Biochemist: The target is the DofB protein from Myxococcaceae, possibly a single domain of it: MKGVFLLHIQTRGAVENAGRALRGIETVRLTGGIVNGPTTYKAELIDRVIFSRWQNPPTKEDVAAILAQMEEAATSLNTRLIYIGSVSPKSKVPDANERTILNNFLVDARKKCVEQAWLIYEGTDLQHNLQRVIISGVLILTRTFDNFLSVAKSGESIVKDVSTVLKKDAAPIFQLAKERGLVA

The starting minibinder is: MEKFKEDLEELLEKLKEGKNKEKYLKEIIKLLAELFEVKEEKVEEFFEKQGKSNGFSISEIAYDFGELILEKIDEDFEEFKKEFLELIK

In silico complex, binder last:
Amino acid sequence: MKGVFLLHIQTRGAVENAGRALRGIETVRLTGGIVNGPTTYKAELIDRVIFSRWQNPPTKEDVAAILAQMEEAATSLNTRLIYIGSVSPKSKVPDANERTILNNFLVDARKKCVEQAWLIYEGTDLQHNLQRVIISGVLILTRTFDNFLSVAKSGESIVKDVSTVLKKDAAPIFQLAKERGLVA
Amino acid sequence: MEKFKEDLEELLEKLKEGKNKEKYLKEIIKLLAELFEVKEEKVEEFFEKQGKSNGFSISEIAYDFGELILEKIDEDFEEFKKEFLELIK
Repeated sequence: MKGVFLLHIQTRGAVENAGRALRGIETVRLTGGIVNGPTTYKAELIDRVIFSRWQNPPTKEDVAAILAQMEEAATSLNTRLIYIGSVSPKSKVPDANERTILNNFLVDARKKCVEQAWLIYEGTDLQHNLQRVIISGVLILTRTFDNFLSVAKSGESIVKDVSTVLKKDAAPIFQLAKERGLVA
Repeated sequence: MEKFKEDLEELLEKLKEGKNKEKYLKEIIKLLAELFEVKEEKVEEFFEKQGKSNGFSISEIAYDFGELILEKIDEDFEEFKKEFLELIK
């Protein structure tokens, strides 16, 4: 019964009302990849937290579409958002160009509408673990994002930190995200 | 294994400092080749391949891989070692 709706969403007035309040949590589903064939990601706004889970590294078009919808959501909510991006174990590990696309997206998101971001590398194999450590090392050595971006292994591991930024218990938000396949 | 952790941590710190990078990279490659019981060439080829695919230098990959090893020593290193050996075959 708690269905996942994969529809095109543009503005608050055009935003699909497919989401359902869960104990006062308002949701809005974001869509991408529809015009270009199978969806490469699933994304949804729950409260002021944007979840996106990637089954392939994002394209420039994917991130542009999400960013535009995030800006609209932040404006409508009159607040900055929290971004949580998950890399599915089924996703290939992004190459340098694909990481540049994500990096540019995060830079733009920070400027425009996001106050804090997490990347979750769900995969447990060597390649996914090495990628997670590579990104962590870049953040530490270069301070590219200062304290804006953190890297983690699971949604469960960051619930407490996200709760601190959100200033309320994020556990129900993560539970709903998990039910909707937005995080493992 | 505690001595190995200390040796690797020291080499990674020296590599991070940026002086004599080639020297410390060679020492790290030797230490890891001994750990995995493979030729130094295999370790270096792995770093080169990862560097090309990730857009980083061999030294940068060596640093990050060393950090991953330190993490895996505290978890399940034998499983990690088997995975690495299969990857570089």

Structural biologist: Every structure and effect on binding here is a prediction, presumably a reasonable guess but not a measurement.

Biochemist: So if I introduce D64G in the binder's fourth helix, does binding go down?

Structural biologist: Yes, it's predicted to drop. The aspartate rests against target I134, whereas glycine only grazes V133 and I134. Losing that packing probably hurts, and glycine may also loosen the helix.

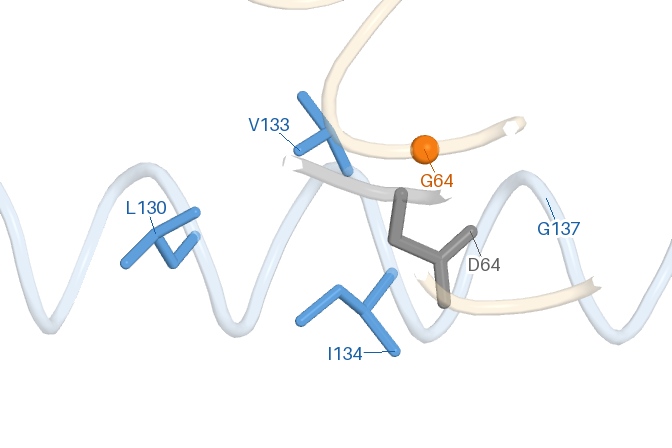
D64G near target V133 and I134, with the old side chain gray, the new one orange and target residues blue. These views use one predicted model apiece and draw its polar contacts as dashes; a bond that most other predictions lack is treated as absent in the text.

Biochemist: Is binding to the target preserved in the D64P variant?

Structural biologist: No, predicted binding is reduced. Proline does contact target V133 and I134, but it cannot donate a helical backbone hydrogen bond, which may outweigh that packing.

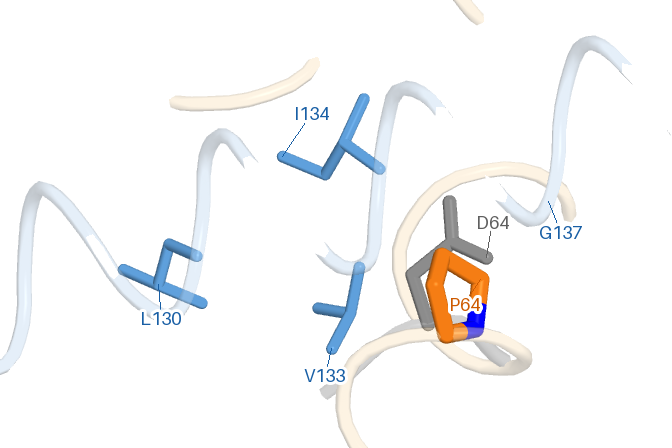
D64P beside target V133 and I134.

Biochemist: How would D64F change the interaction with the target?

Structural biologist: It's expected to strengthen it. The ring keeps the contact with target I134 and reaches G137. Glycine leaves room on a helix surface, and a large nonpolar side chain plausibly fills it better than a short, charged one. This becomes the reference for the next round.

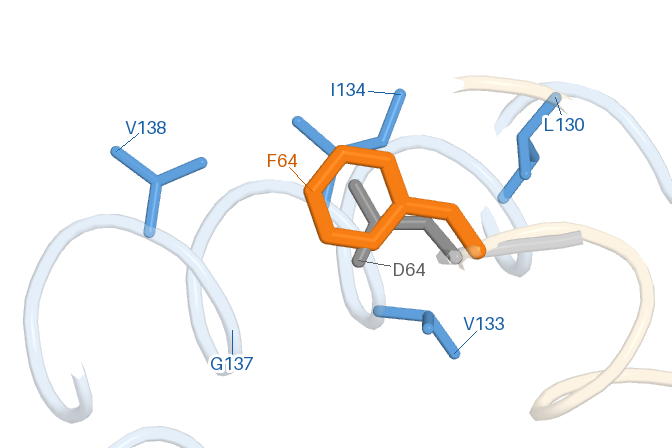
D64F with target I134, G137 and V138.

Biochemist: If I add S53Y in helix 3, does binding go down?

Structural biologist: No, it goes up sharply in the prediction. Serine only brushes target D95. Tyrosine lies along the target's V93, P94 and D95 loop, hydrogen-bonds to the V93 backbone and makes a backbone-to-backbone bond with A96. Binder Q50 also gains a hydrogen bond to target Q127. The ring seems to anchor a loop that serine hardly reaches. The reference now carries D64F and S53Y.

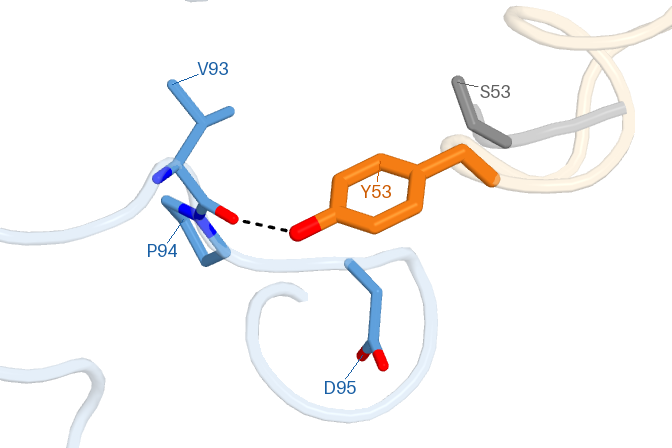
S53Y alongside target V93, P94 and D95.

Biochemist: Is binding preserved with K72M in helix 4?

Structural biologist: Yes, essentially preserved, as modelled. Lysine and methionine both just skim target N129, so the charge appears to matter little. The reference keeps lysine.

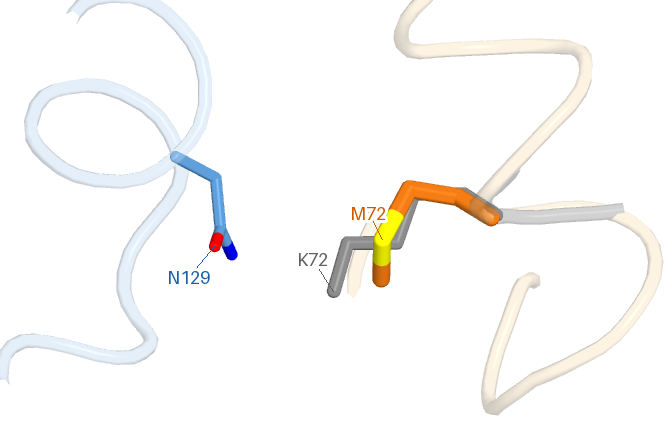
K72M near target N129.

Biochemist: How would E71R, next door, change the interaction?

Structural biologist: It's predicted to weaken it. Glutamate forms salt bridges with target R132 and K153. Arginine loses both and only grazes V133, and binder E75 loses its bridge to target K153 too. A positive side chain presumably suits this positive patch poorly.

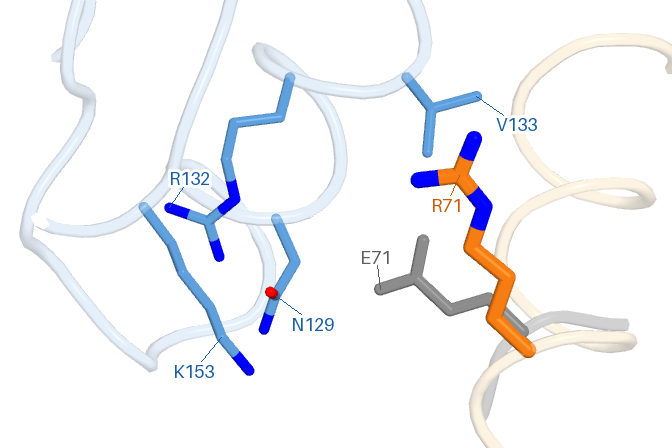
E71R with target R132, V133 and K153.

Biochemist: If I introduce L70V in the same helix, does binding go down?

Structural biologist: No, computed binding holds steady. Neither residue makes lasting contact with the target, which probably explains the tolerance. The mutation isn't kept.

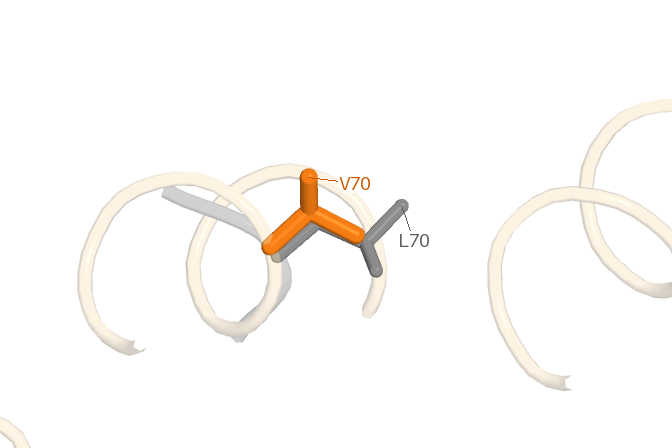
L70V, with no target residue close enough to draw.

Biochemist: Is binding preserved in the L68V variant, also in helix 4?

Structural biologist: No, it's predicted to be reduced. Leucine sits against target N129, L130 and V133, and so does valine, although binder F65 loses contact with target L130. Shorter and less comfortable in a helix, valine may fit the same site less snugly.

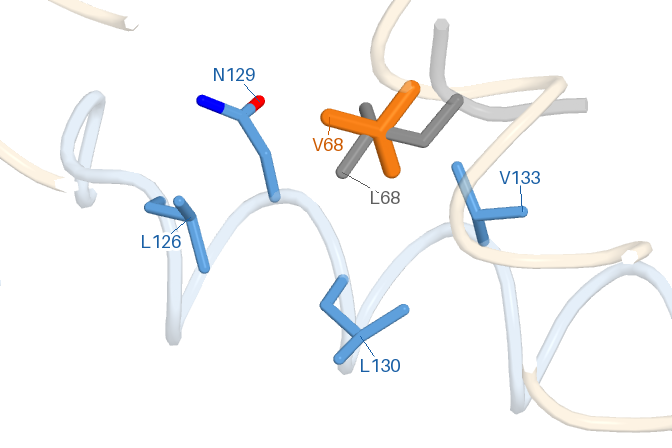
L68V among target N129, L130 and V133.

Biochemist: How would E6K in helix 1 change the interaction?

Structural biologist: It likely wouldn't, going by the prediction. Neither side chain engages the target consistently, so the charge reversal apparently goes unnoticed. The reference stands.

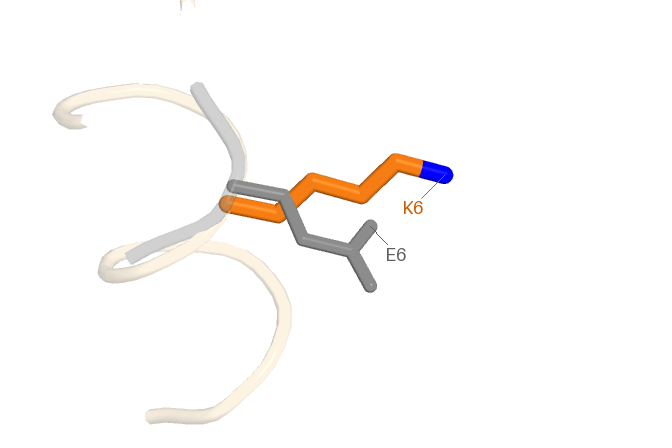
E6K, with no target residue near enough to show.

Biochemist: So if I put K72Q into helix 4, does binding go down?

Structural biologist: No, it's expected to hold steady. Glutamine, like lysine, scarcely meets target N129. Together with the methionine result, that suggests a permissive edge position. Lysine stays.

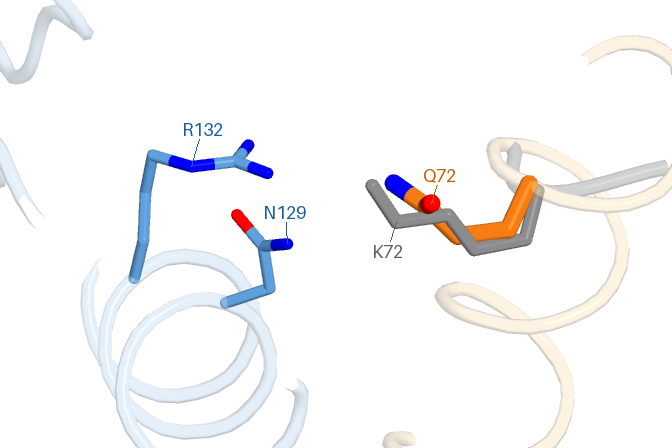
K72Q near target N129 and R132.

Biochemist: Is binding preserved with E67V on that helix?

Structural biologist: Yes, predicted binding is essentially preserved. Valine settles against target V133, which glutamate only brushes, while binder K16 loses contact with target L141. The changes may offset each other, and the mutation isn't carried forward.

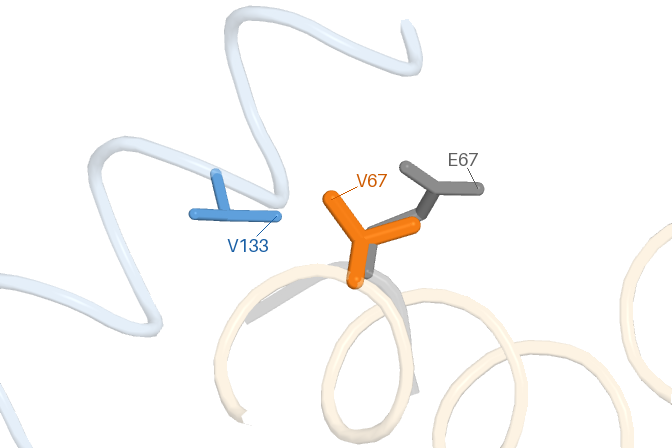
E67V beside target V133.

Biochemist: How would L68A change the interaction?

Structural biologist: It's predicted to weaken it greatly. The variant can't be placed reliably on the target, so its contacts are unknown. My inference is that a methyl group cannot replace leucine's bulk against target N129, L130 and V133.

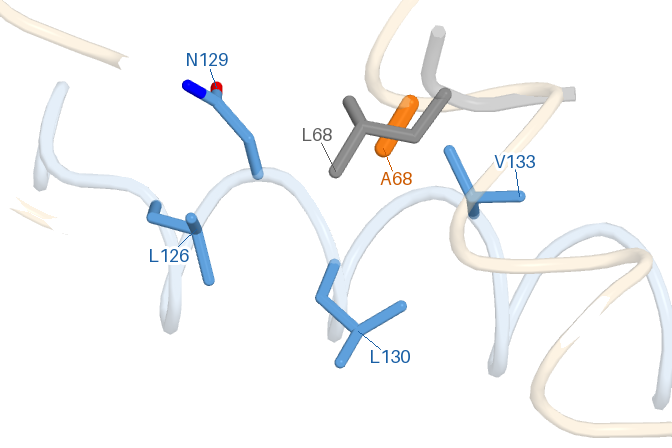
L68A with target N129, L130 and V133.

Biochemist: If I introduce F56L in the loop after helix 3, does binding go down?

Structural biologist: No, modelled binding holds steady. Phenylalanine touches target I134 and V138, while leucine retains only I134. That nonpolar contact may be enough, but the reference keeps phenylalanine.

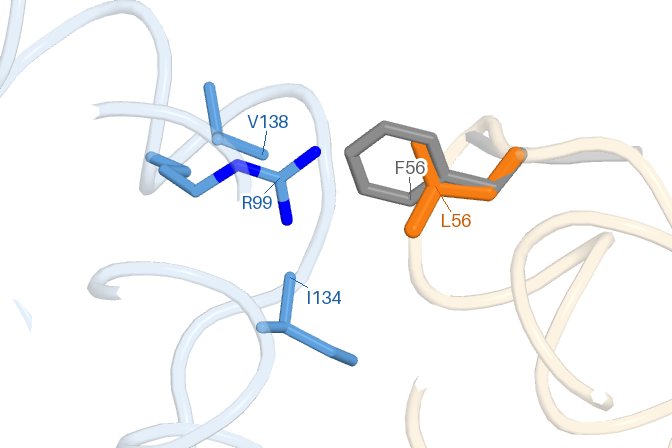
F56L near target I134 and V138.

Biochemist: Is binding preserved in the E71D variant?

Structural biologist: No, it's reduced in the prediction. Aspartate keeps the charge but only skims target V133. The bridges to target R132 and K153 disappear, as does the one from binder E75. Reach seems to matter as well as charge.

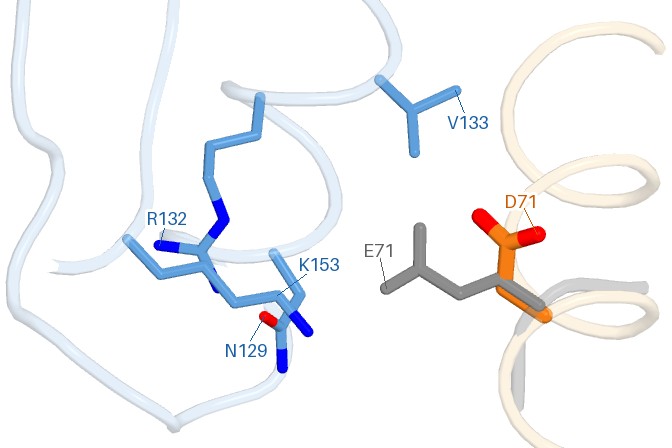
E71D beside target R132, V133 and K153.

Biochemist: How would E71H change the interaction?

Structural biologist: It's expected to weaken it severely. Histidine finds no stable partner, the same salt bridges vanish, and binder Q50 loses its hydrogen bond to target Q127. The missing bridges probably account for a drop, but the contacts don't clearly explain why histidine fares worse than arginine.

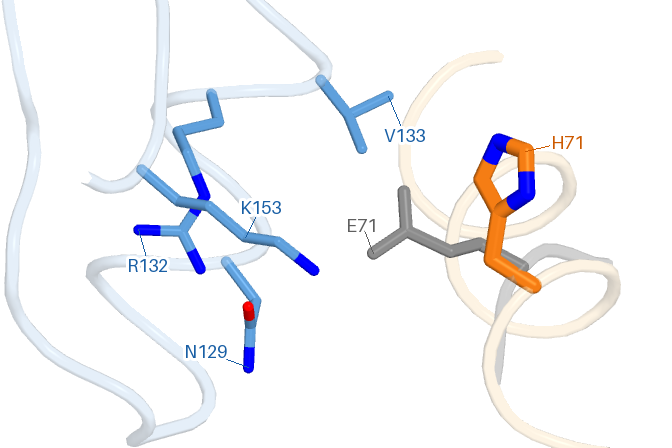
E71H with target R132 and K153.

Biochemist: If I introduce N54E in helix 3, does binding go down?

Structural biologist: No, it's predicted to hold steady. Asparagine hydrogen-bonds to target R99 and Q131 and touches I134. Glutamate keeps those partners and forms a salt bridge with R99. The cost of stripping water from a charge may cancel any gain, and asparagine stays.

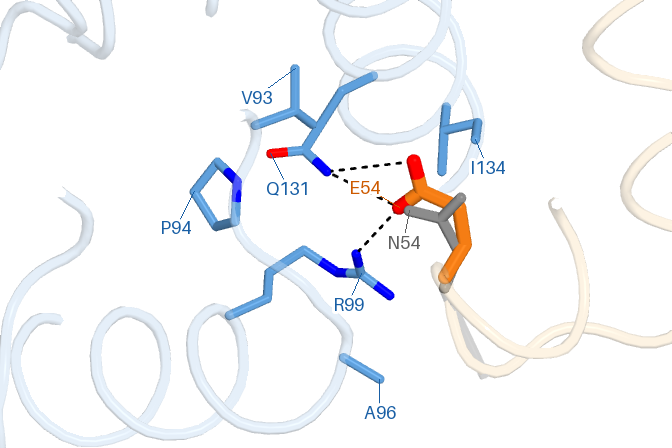
N54E among target R99, Q131 and I134.

Biochemist: Is binding preserved in the L68N variant?

Structural biologist: No, computed binding is greatly reduced. Asparagine still meets target N129, L130 and V133, though binder E71 loses its bridge to target K153. A polar amide is probably a poor substitute for leucine on this largely greasy surface.

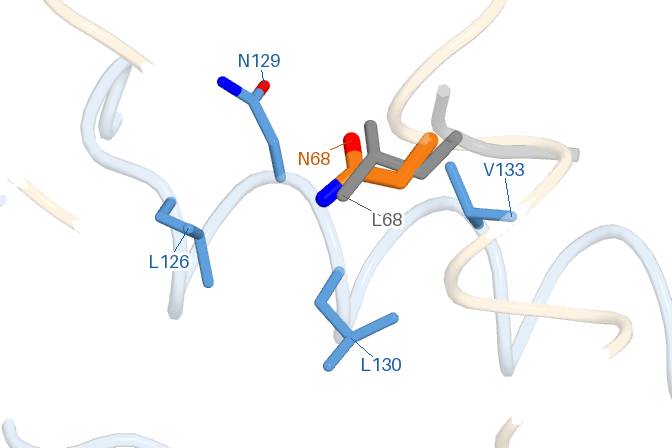
L68N beside target N129, L130 and V133.

Biochemist: How would L87K in helix 5 change the interaction?

Structural biologist: Likely not at all, as modelled. Leucine lightly brushes target L126 and Q127, whereas lysine lies against Q127. This looks like a tolerant rim position, and the reference is unchanged.

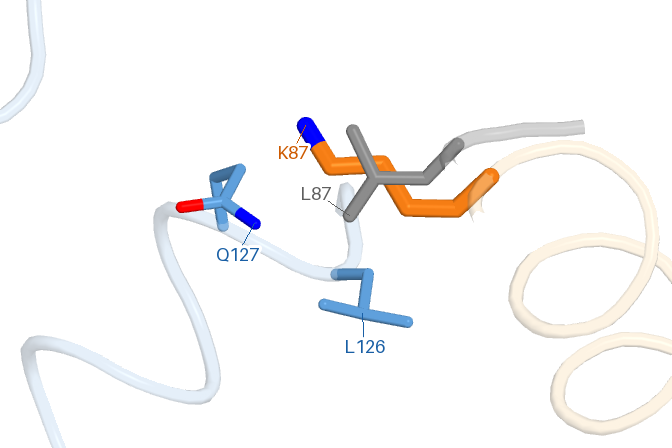
L87K near target L126 and Q127.

Biochemist: Which design comes out best overall?

Structural biologist: The one with D64F and S53Y, which has a confidently modelled interface and is predicted to bind far better than the start: MEKFKEDLEELLEKLKEGKNKEKYLKEIIKLLAELFEVKEEKVEEFFEKQGKYNGFSISEIAYFFGELILEKIDEDFEEFKKEFLELIK

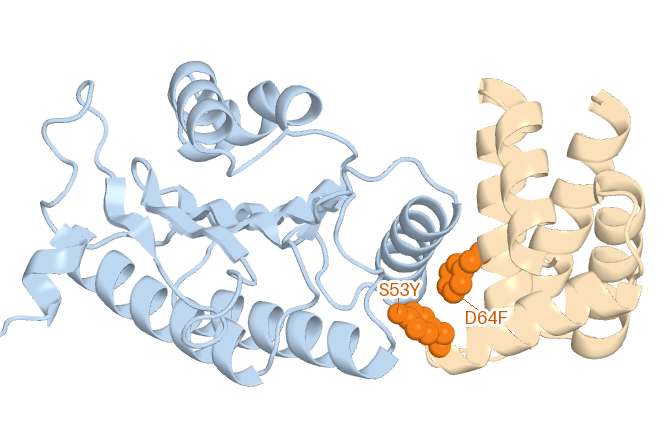
The whole final complex, with the target pale blue, the binder pale orange and the D64F and S53Y side chains as orange spheres.

Biochemist: So what does this target want from a binder?

Structural biologist: The predictions favor nonpolar coverage of the target helix from L126 to L141. On the binder, that means leucine at 68 and phenylalanine at 64, with phenylalanine or leucine at 56. Binder F65, F80 and F84 cover target L126, though no round tests them.

They also favor tyrosine at binder position 53 for the target's V93 to D95 loop, asparagine or glutamate at 54 for target R99 and Q131, and glutamate at 71 to reach target R132 and K153.

They disfavor glycine or proline at binder position 64, smaller or polar residues at 68, and shortening or losing the acidic side chain at 71. The mutations tried at 6, 67, 70, 72 and 87 make little predicted difference.